The binder covers a largely nonpolar surface on a STAS/SEC14 domain-containing protein from Thioclava sp. JM3, where two helical stretches and a neighboring loop present alanines, leucines and a tryptophan among scattered polar residues. Every structure and outcome here is computed, and none has been checked by experiment.

Target sequence: MGEPSKMFTSILHVDPRVVAFDATGEITDQDYTDVLIPALEQAIETNGKARALIRFGEAFEDYTARAALDDAQFGLTHLSDFEKIAVATDTGWIHNGVALFAHLSPIPVRLFAGDQTDAAFVWLTEDT

The starting design, a 64-residue minibinder: SSSALYFIYVDIAIYLYKFNDKEKLEEFLKIVEEELKNEDDEKEKEFYKEIIDKLKYYLKLISQ

Predicted complex (target, then binder):
Amino acid sequence: MGEPSKMFTSILHVDPRVVAFDATGEITDQDYTDVLIPALEQAIETNGKARALIRFGEAFEDYTARAALDDAQFGLTHLSDFEKIAVATDTGWIHNGVALFAHLSPIPVRLFAGDQTDAAFVWLTEDT
Amino acid sequence: SSSALYFIYVDIAIYLYKFNDKEKLEEFLKIVEEELKNEDDEKEKEFYKEIIDKLKYYLKLISQ
Repeated sequence: MGEPSKMFTSILHVDPRVVAFDATGEITDQDYTDVLIPALEQAIETNGKARALIRFGEAFEDYTARAALDDAQFGLTHLSDFEKIAVATDTGWIHNGVALFAHLSPIPVRLFAGDQTDAAFVWLTEDT
Repeated sequence: SSSALYFIYVDIAIYLYKFNDKEKLEEFLKIVEEELKNEDDEKEKEFYKEIIDKLKYYLKLISQ
């Protein structure tokens, strides 16, 4: 077994309810299963619920089919365990896809510009 | 990338089906059908058609 993937790197923050990652390069199913999912599960176990920030910055390239399937499968398993999801991106197709998801989602989902992680953390730490 | 957009749409479809939300599945189907109508690239059209097929399948399952 190789080393865990590094395509999700943690974003420094202080609120333990929030799991925050910067996505770089091409996100694969192994990145999701080795890094993102365990961090979310630990937050859920520790706090009962999770709040998430995913940033797709300039170093982000793509997202594989397998990673998207793993994301959907995790969501189906943990639908009631999410409180808020923030996505920070300047990438147009991500922005448009997430905007549609936010419109249709029963879970609060909000978009921020790729350089606005401070604003995203403010929103993620609000209790309403 | 259109490939990544396709899988975001798959995520939306699965969540709406899991919530048994027929009205939002119908709304999403209309949205994707409009996007297909306005798309000129034949490879991109195929992605939209696959999402439409999946949404119709989920709607059929909910309606049984």

Each mutant is built on the running best and compared with it, and its edits carry forward only if it scores above that design. At first the running best is the starting design, which cannot be placed reliably on the target, so its contacts are unknown.

What does F28A, in the binder's second helix, do? Predicted binding is reduced. Removing the aromatic ring leaves the placement uncertain, so no contacts explain the loss.

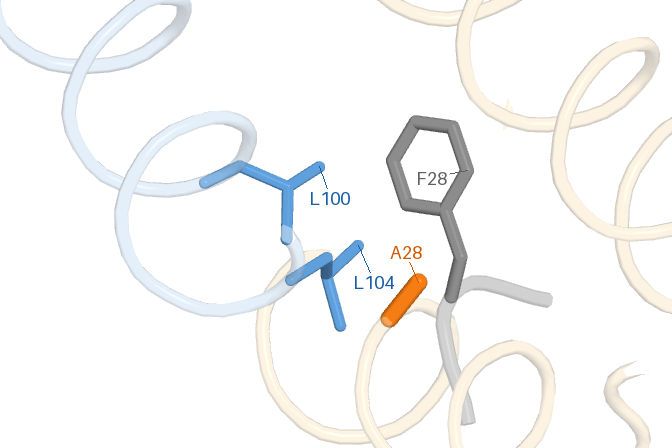
F28A is shown near target L100 and L104, with the old side chain gray, the new one orange and target residues blue. Only one of the repeated predictions is pictured each time, with dashes for its possible hydrogen bonds; the discussion ignores those that don't recur across predictions.

How does S1V/A4H/F19W/I31A fare, with edits at the binder's N terminus and in its first two helices? It scores below the running best. No dependable binding mode emerges, and no single edit can be blamed.

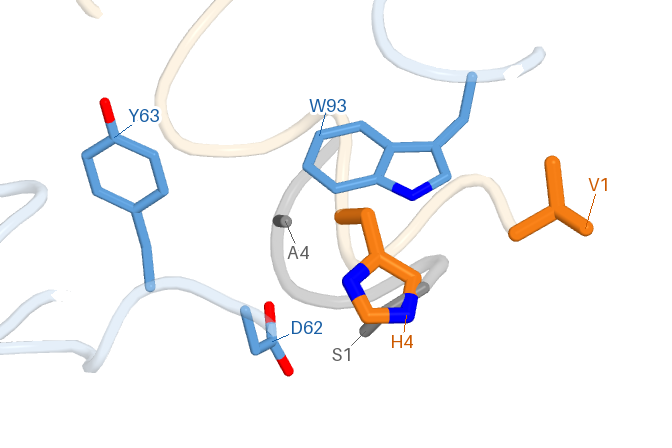
A4H and S1V are shown with target D62, Y63 and W93.

What follows from F7D/Y9F/Y15F/L16E, all in the first helix? The set is expected to hurt. The binder still lacks a clear position, though trading two hydrophobic residues for acids may weaken its packing.

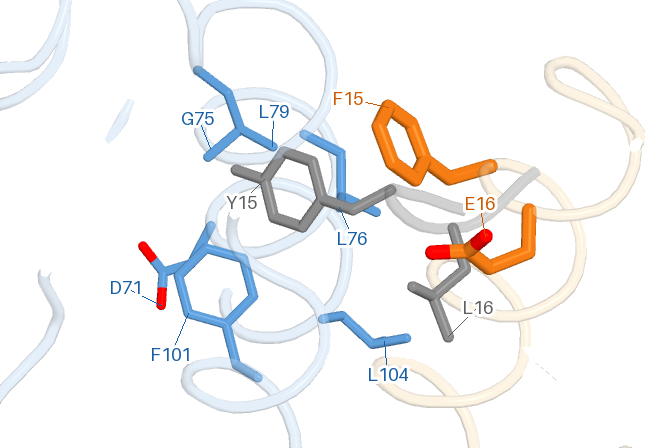
Y15F and L16E appear with target D71, L76, L79, F101 and L104.

What about A4I/F19E/E27A/I31L, split between the first and second helices? This mutant is computed to be unfavorable. Without a trustworthy complex, the cause remains open.

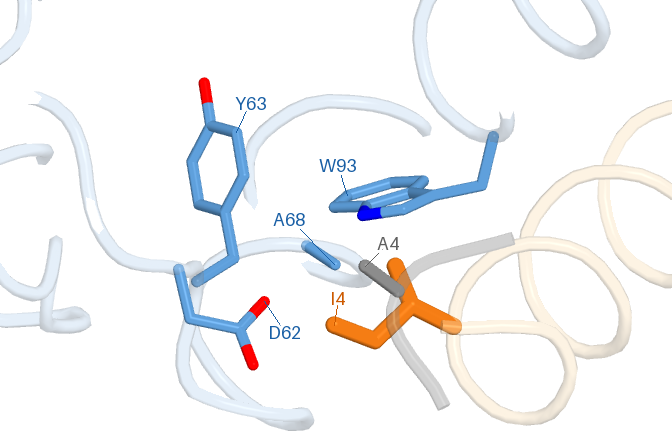
A4I is shown with target D62, Y63, A68 and W93.

How does D11N/K18L/E27K/F28L, which alters charges on the same two helices, compare? It is a predicted loss. Its placement is too uncertain to tie the result to any target residue.

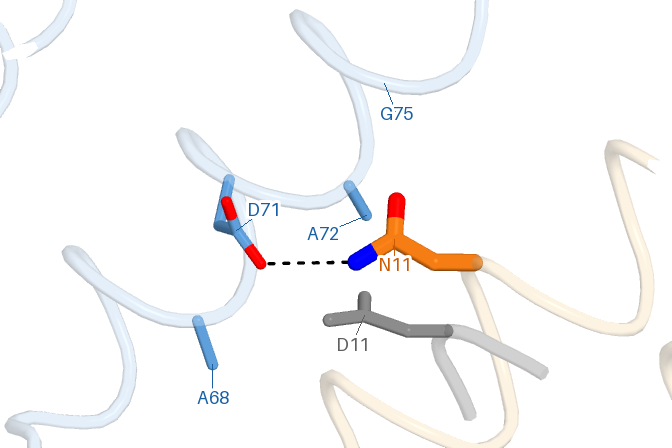
D11N appears with target A68, D71, A72 and G75.

What is the effect of L16I/E27D, a conservative edit in each of those helices? The pair scores below the running best. Again there is no reliable interface to interpret.

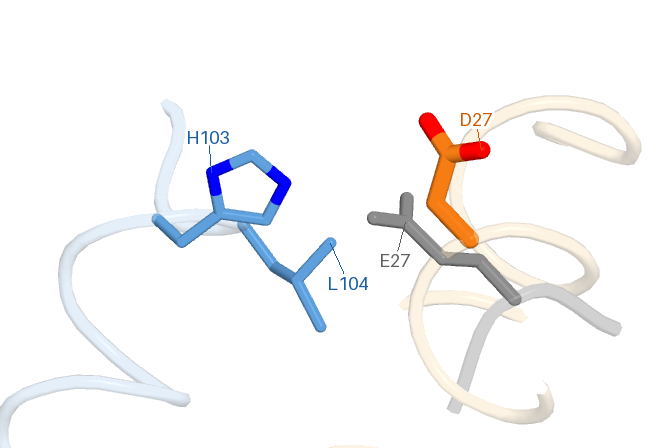
E27D is shown near target H103 and L104.

What happens with D11E/I14K/Y15H/E35Y, three edits in the first helix and one in the second? Predicted binding is improved, and this mutant becomes the running best.

The binder now has a well-defined position. Its E11 lies against target L69, A72 and Q73, and its H15 against target L76. Binder Y35 grazes target N96, A99 and L100, while K14 makes no lasting contact. Glutamate's extra methylene may help position 11 reach the target helix, but the four edits share the credit.

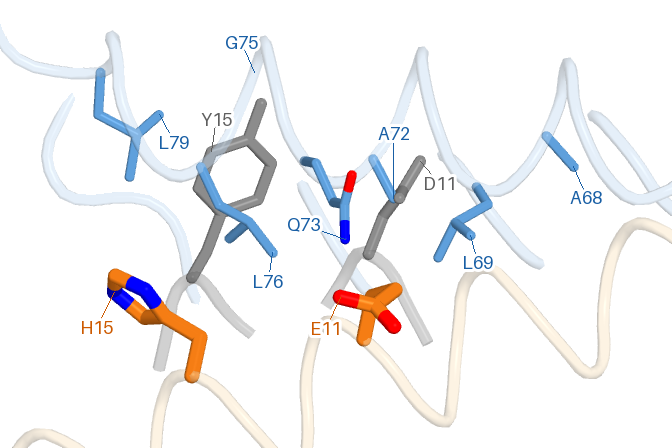
D11E and Y15H appear with target L69, A72, Q73 and L76.

Binder F7, in the first helix, rests on target A65. What does F7I do? It is a predicted gain and is carried forward. Isoleucine keeps the contact with target A65 and adds A68 and L69. A compact, branched side chain probably fits this patch of alanine and leucine better than a flat ring does.

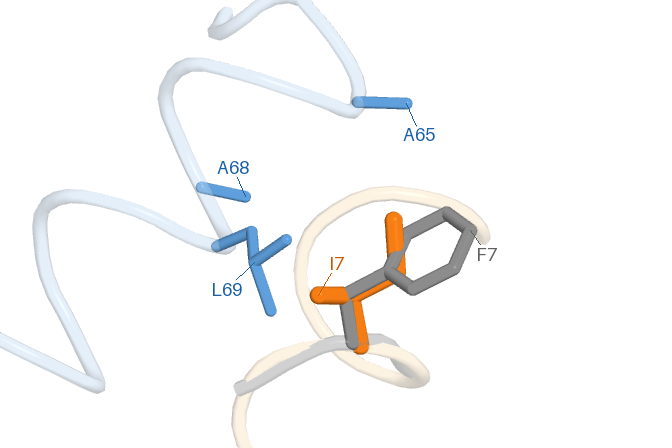
F7I is shown with target A65, A68 and L69.

Binder I12 sits against target L76, and binder Y35 only brushes the area around target N96. How does I12V/Y35Q fare? It scores above the running best and replaces it.

Binder Q35 lies against target N96 and hydrogen-bonds to its backbone. The smaller V12 only skims target L76 and L104, while binder I8 gains contact with target A72. The glutamine's hydrogen bond is a plausible source of the gain, although the edits are not tested separately.

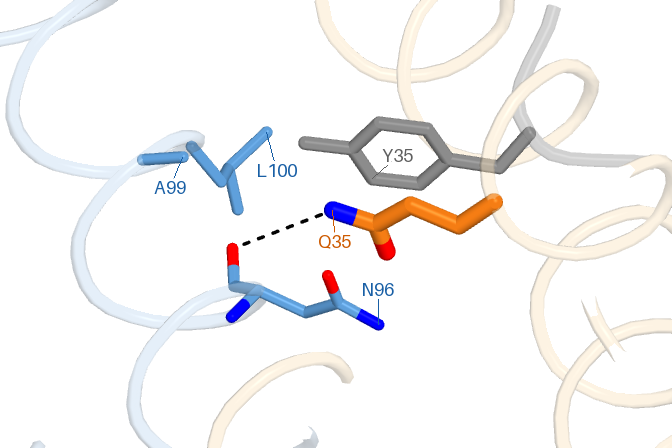
Y35Q appears with target N96, A99 and L100.

With binder V12 skimming target L76 and L104, and binder F28 resting on target L100 and L104, what comes of V12I/F28A? The pair is computed to be favorable, and both edits are kept.

The restored I12 settles against target L76, A28 hardly reaches the ring's former partners, and binder E27 gains a hydrogen bond to target H103. Losing the ring may let the second helix seat differently. F28A alone is a predicted loss in the starting design, so either its effect depends on the surrounding sequence or V12I outweighs it.

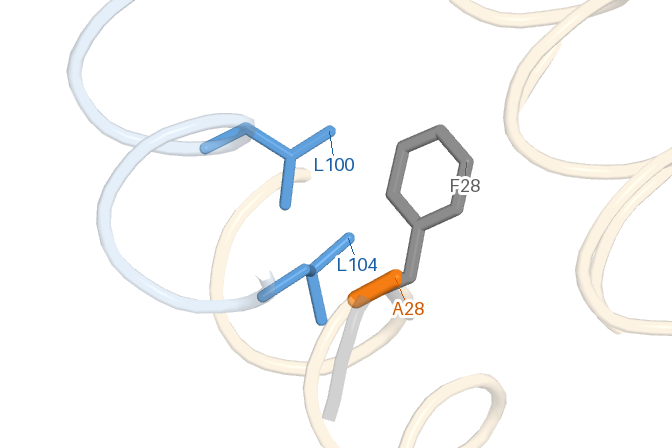
F28A is shown with target L100 and L104.

Binder L5, early in the first helix, leans on target W93. What does L5Q change? Predicted binding is about the same, so L5 stays.

Glutamine still lies against the tryptophan. Elsewhere, binder A4 picks up target Y63 and binder I12 and V32 pick up target L100, while binder I8 loses target A72 and binder E27 loses target H103. These shifts may roughly cancel.

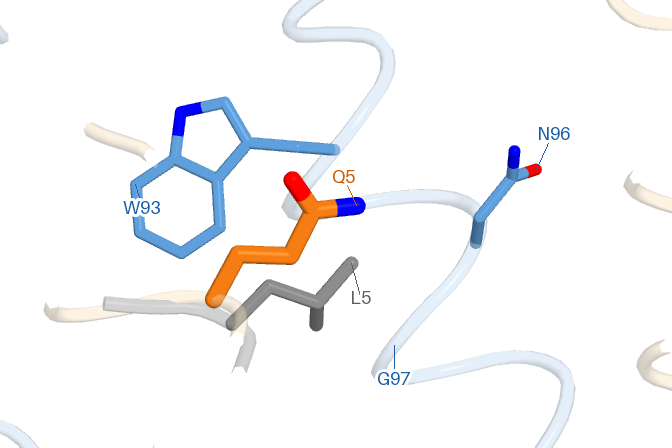
L5Q appears with target W93, N96 and G97.

Binder Y9 and Q35 both hydrogen-bond to the backbone of target N96, and Y9 also covers target G97 and L100. How does Y9L/Q35Y compare? It is expected to hurt.

Binder L9 loses the hydrogen bond and makes only glancing contact with target G97 and L100, whereas Y35 bonds to the target backbone at N96 and L100. Leucine lacks tyrosine's reach and hydroxyl, which may matter over a glycine, but either edit could be responsible.

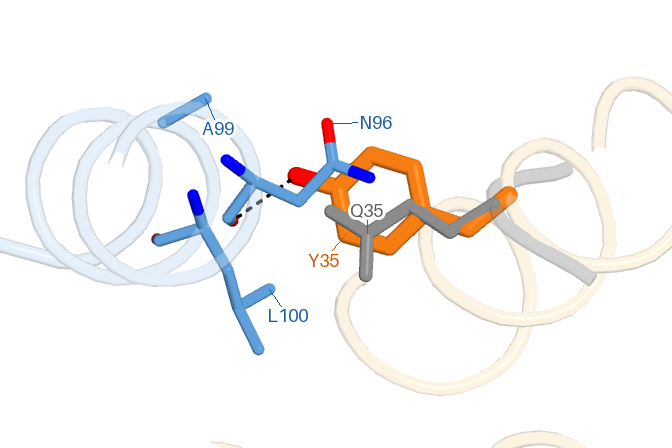
Q35Y is shown with target N96, A99 and L100.

Binder S3 has no regular partner on the target, and Q35 bonds to target N96. What about S3M/Q35Y? Predicted binding is reduced.

Binder M3 just reaches target A65, and Y35 again bonds to the backbone of target N96 and L100. Binder Y9 gains a bond to the backbone of target G97, while I8 loses target A72. Q35Y is common to this loss and the previous one, suggesting that glutamine suits the site better despite tyrosine's added bonding.

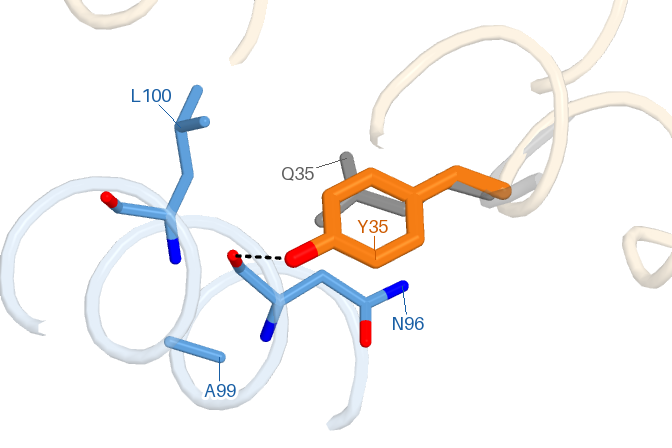
Q35Y appears beside target N96, A99 and L100.

Binder E11 lies along target L69 and A72, and Q35 bonds to the backbone of target N96. What does E11D/Q35E do? The result is a large predicted loss.

Binder D11 keeps those neighbors and adds a hydrogen bond to target Q73. E35 still touches target N96 but loses the backbone bond. Unlike glutamine, a charged glutamate side chain cannot donate a hydrogen bond to a carbonyl, which may explain the drop, though the shorter acid at position 11 could contribute.

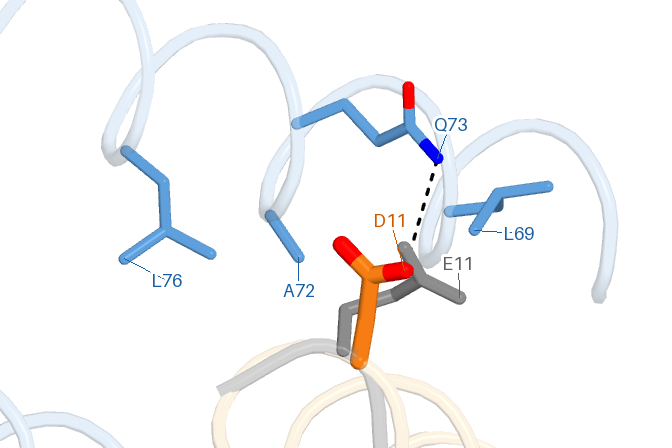
E11D is shown with target L69, A72, Q73 and L76.

Neither S3 in the binder's first helix nor L55 in its third holds a contact with the target. What follows from S3M/L55I? Predicted binding is essentially unchanged, and neither edit is kept. The new side chains also stay clear of the target, which likely explains the tolerance.

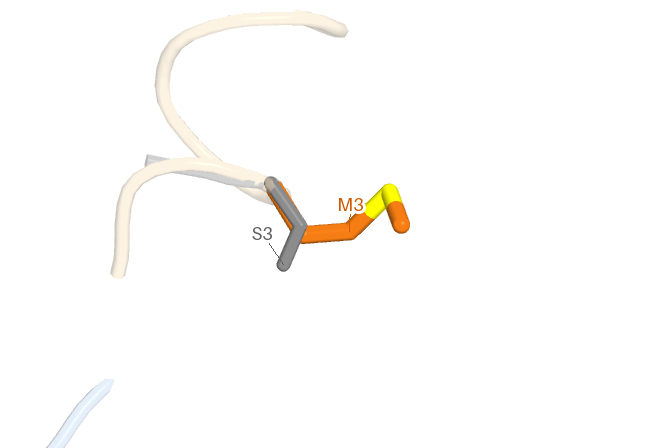
S3M is shown with no target residue near enough to draw.

Binder E27 touches and hydrogen-bonds to target H103, and binder Y48, in the third helix, bonds to target N96. How does E27M/Y48F fare? It scores about level with the running best, which stays in place.

Both hydrogen bonds disappear. Binder M27 lies against target H103 and L104, and F48 only brushes target N96. New nonpolar contact may offset the lost bonds, or those bonds may be worth little.

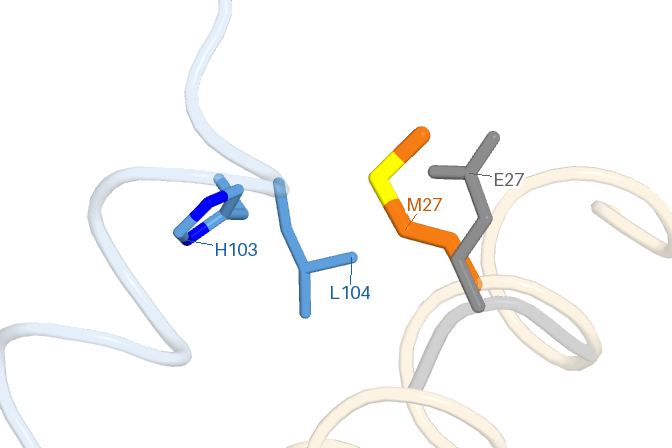
E27M appears with target H103 and L104.

Binder S1 hydrogen-bonds to target D62, binder I7 and I8 span the target helix from A65 to A72, and binder I31 meets target L100 and H103. What comes of S1D/I7P/I8M/I31E? It scores far below the running best.

Binder D1 loses the bonds to target D62, and P7 loses target A68. Among other shifts, M8 reaches target G97 and E31 takes over from E27 in bonding to target H103. Likely costs include repulsion between aspartates, a proline within a helix and a charge beside target L100, but they cannot be separated.

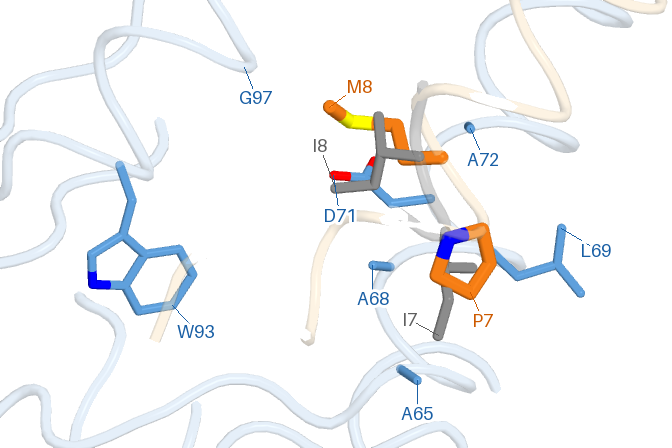
I8M and I7P are shown with target A65, A68, L69, A72 and G97.

Binder I8 sits on target A68 and A72, and I12 on target L76, while binder K24 and Q35 bond to the target backbone at L104 and N96, respectively. What does I8F/I12T/K24L/Q35K do? Predicted binding is sharply reduced.

The binder can no longer be placed with confidence. Phenylalanine may crowd the alanines, threonine offers less nonpolar surface, and leucine cannot replace lysine's hydrogen bond, but there are no contacts to confirm these ideas.

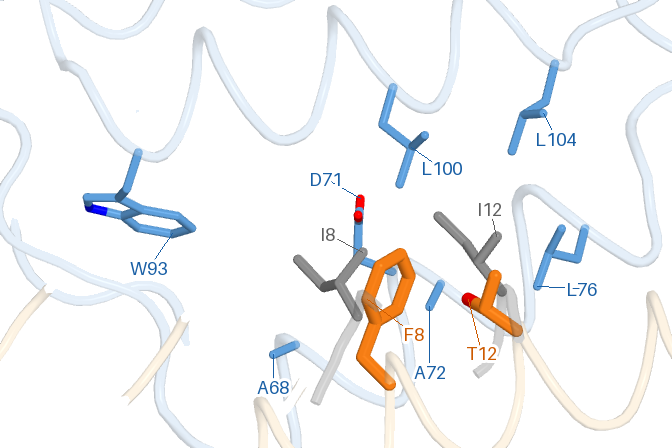
I8F and I12T are laid onto the earlier design's pose, with target A68, A72, L76, W93 and L100.

Binder S1 bonds to target D62 through both backbone and side chain, and L5 rests on target W93. How does S1R/L5M compare? It is computed to be strongly unfavorable.

Binder M5 keeps the tryptophan contact, but R1 finds no stable partner despite carrying the opposite charge to target D62. Binder S2 bonds to that aspartate instead and Y9 gains a bond to the backbone of target G97, while I8 and E27 lose packing against target A72 and H103. The small serine may provide a geometry that arginine cannot, though L5M could share the blame.

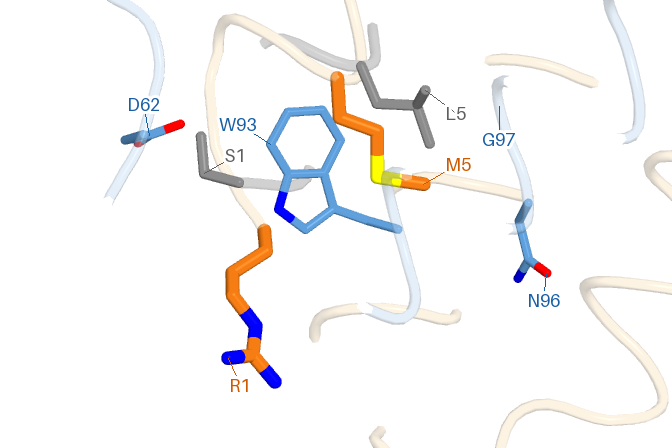
L5M and S1R appear with target D62, W93, N96 and G97.

The best design overall is the one reached with V12I/F28A. It differs from the start by F7I/D11E/I14K/Y15H/F28A/E35Q, scores far above it and has a confidently predicted interface.

Its sequence: SSSALYIIYVEIAKHLYKFNDKEKLEEALKIVEEQLKNEDDEKEKEFYKEIIDKLKYYLKLISQ

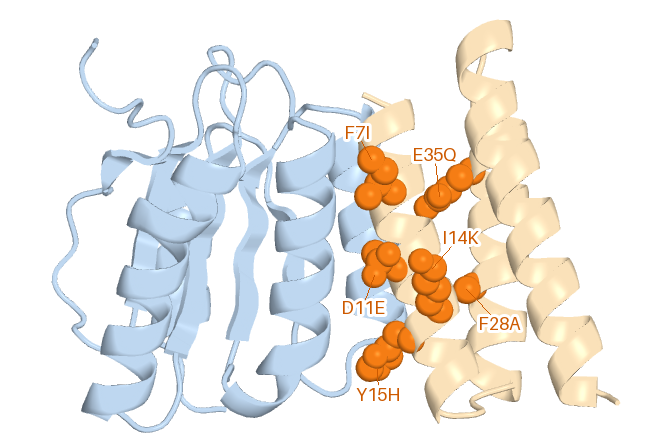
The whole final complex shows the target in pale blue and the binder in pale orange, with side chains that differ from the start as orange spheres.

The predictions favor a binder whose first helix lays medium-sized aliphatic side chains against the target's alanines and leucines. Binder I7, the only gain isolated by a single edit, joins I8 and the long acid E11 in covering target A65, A68, L69 and A72. Binder I12 and H15 meet target L76, A4 and L5 meet target W93, and the second helix adds I31 against target L100 and H103, with a small alanine nearby at position 28.

Around this nonpolar center, the predictions favor well-placed hydrogen bond donors: serine at binder position 1 for target D62, tyrosine at 9 and glutamine at 35 for the backbone of target N96, and lysine at 24 for the backbone of target L104. Glutamine at 5 is tolerated, as is the joint exchange of E27 and Y48 for methionine and phenylalanine.

The predictions disfavor mutants with a charged residue at position 1, tyrosine or a charge at 35, proline at 7, larger side chains at 8, leucine at 9 or an acid at 31. Each of these warnings rests on edits made in combination, so those that recur, at positions 1, 8 and 35, carry the most weight.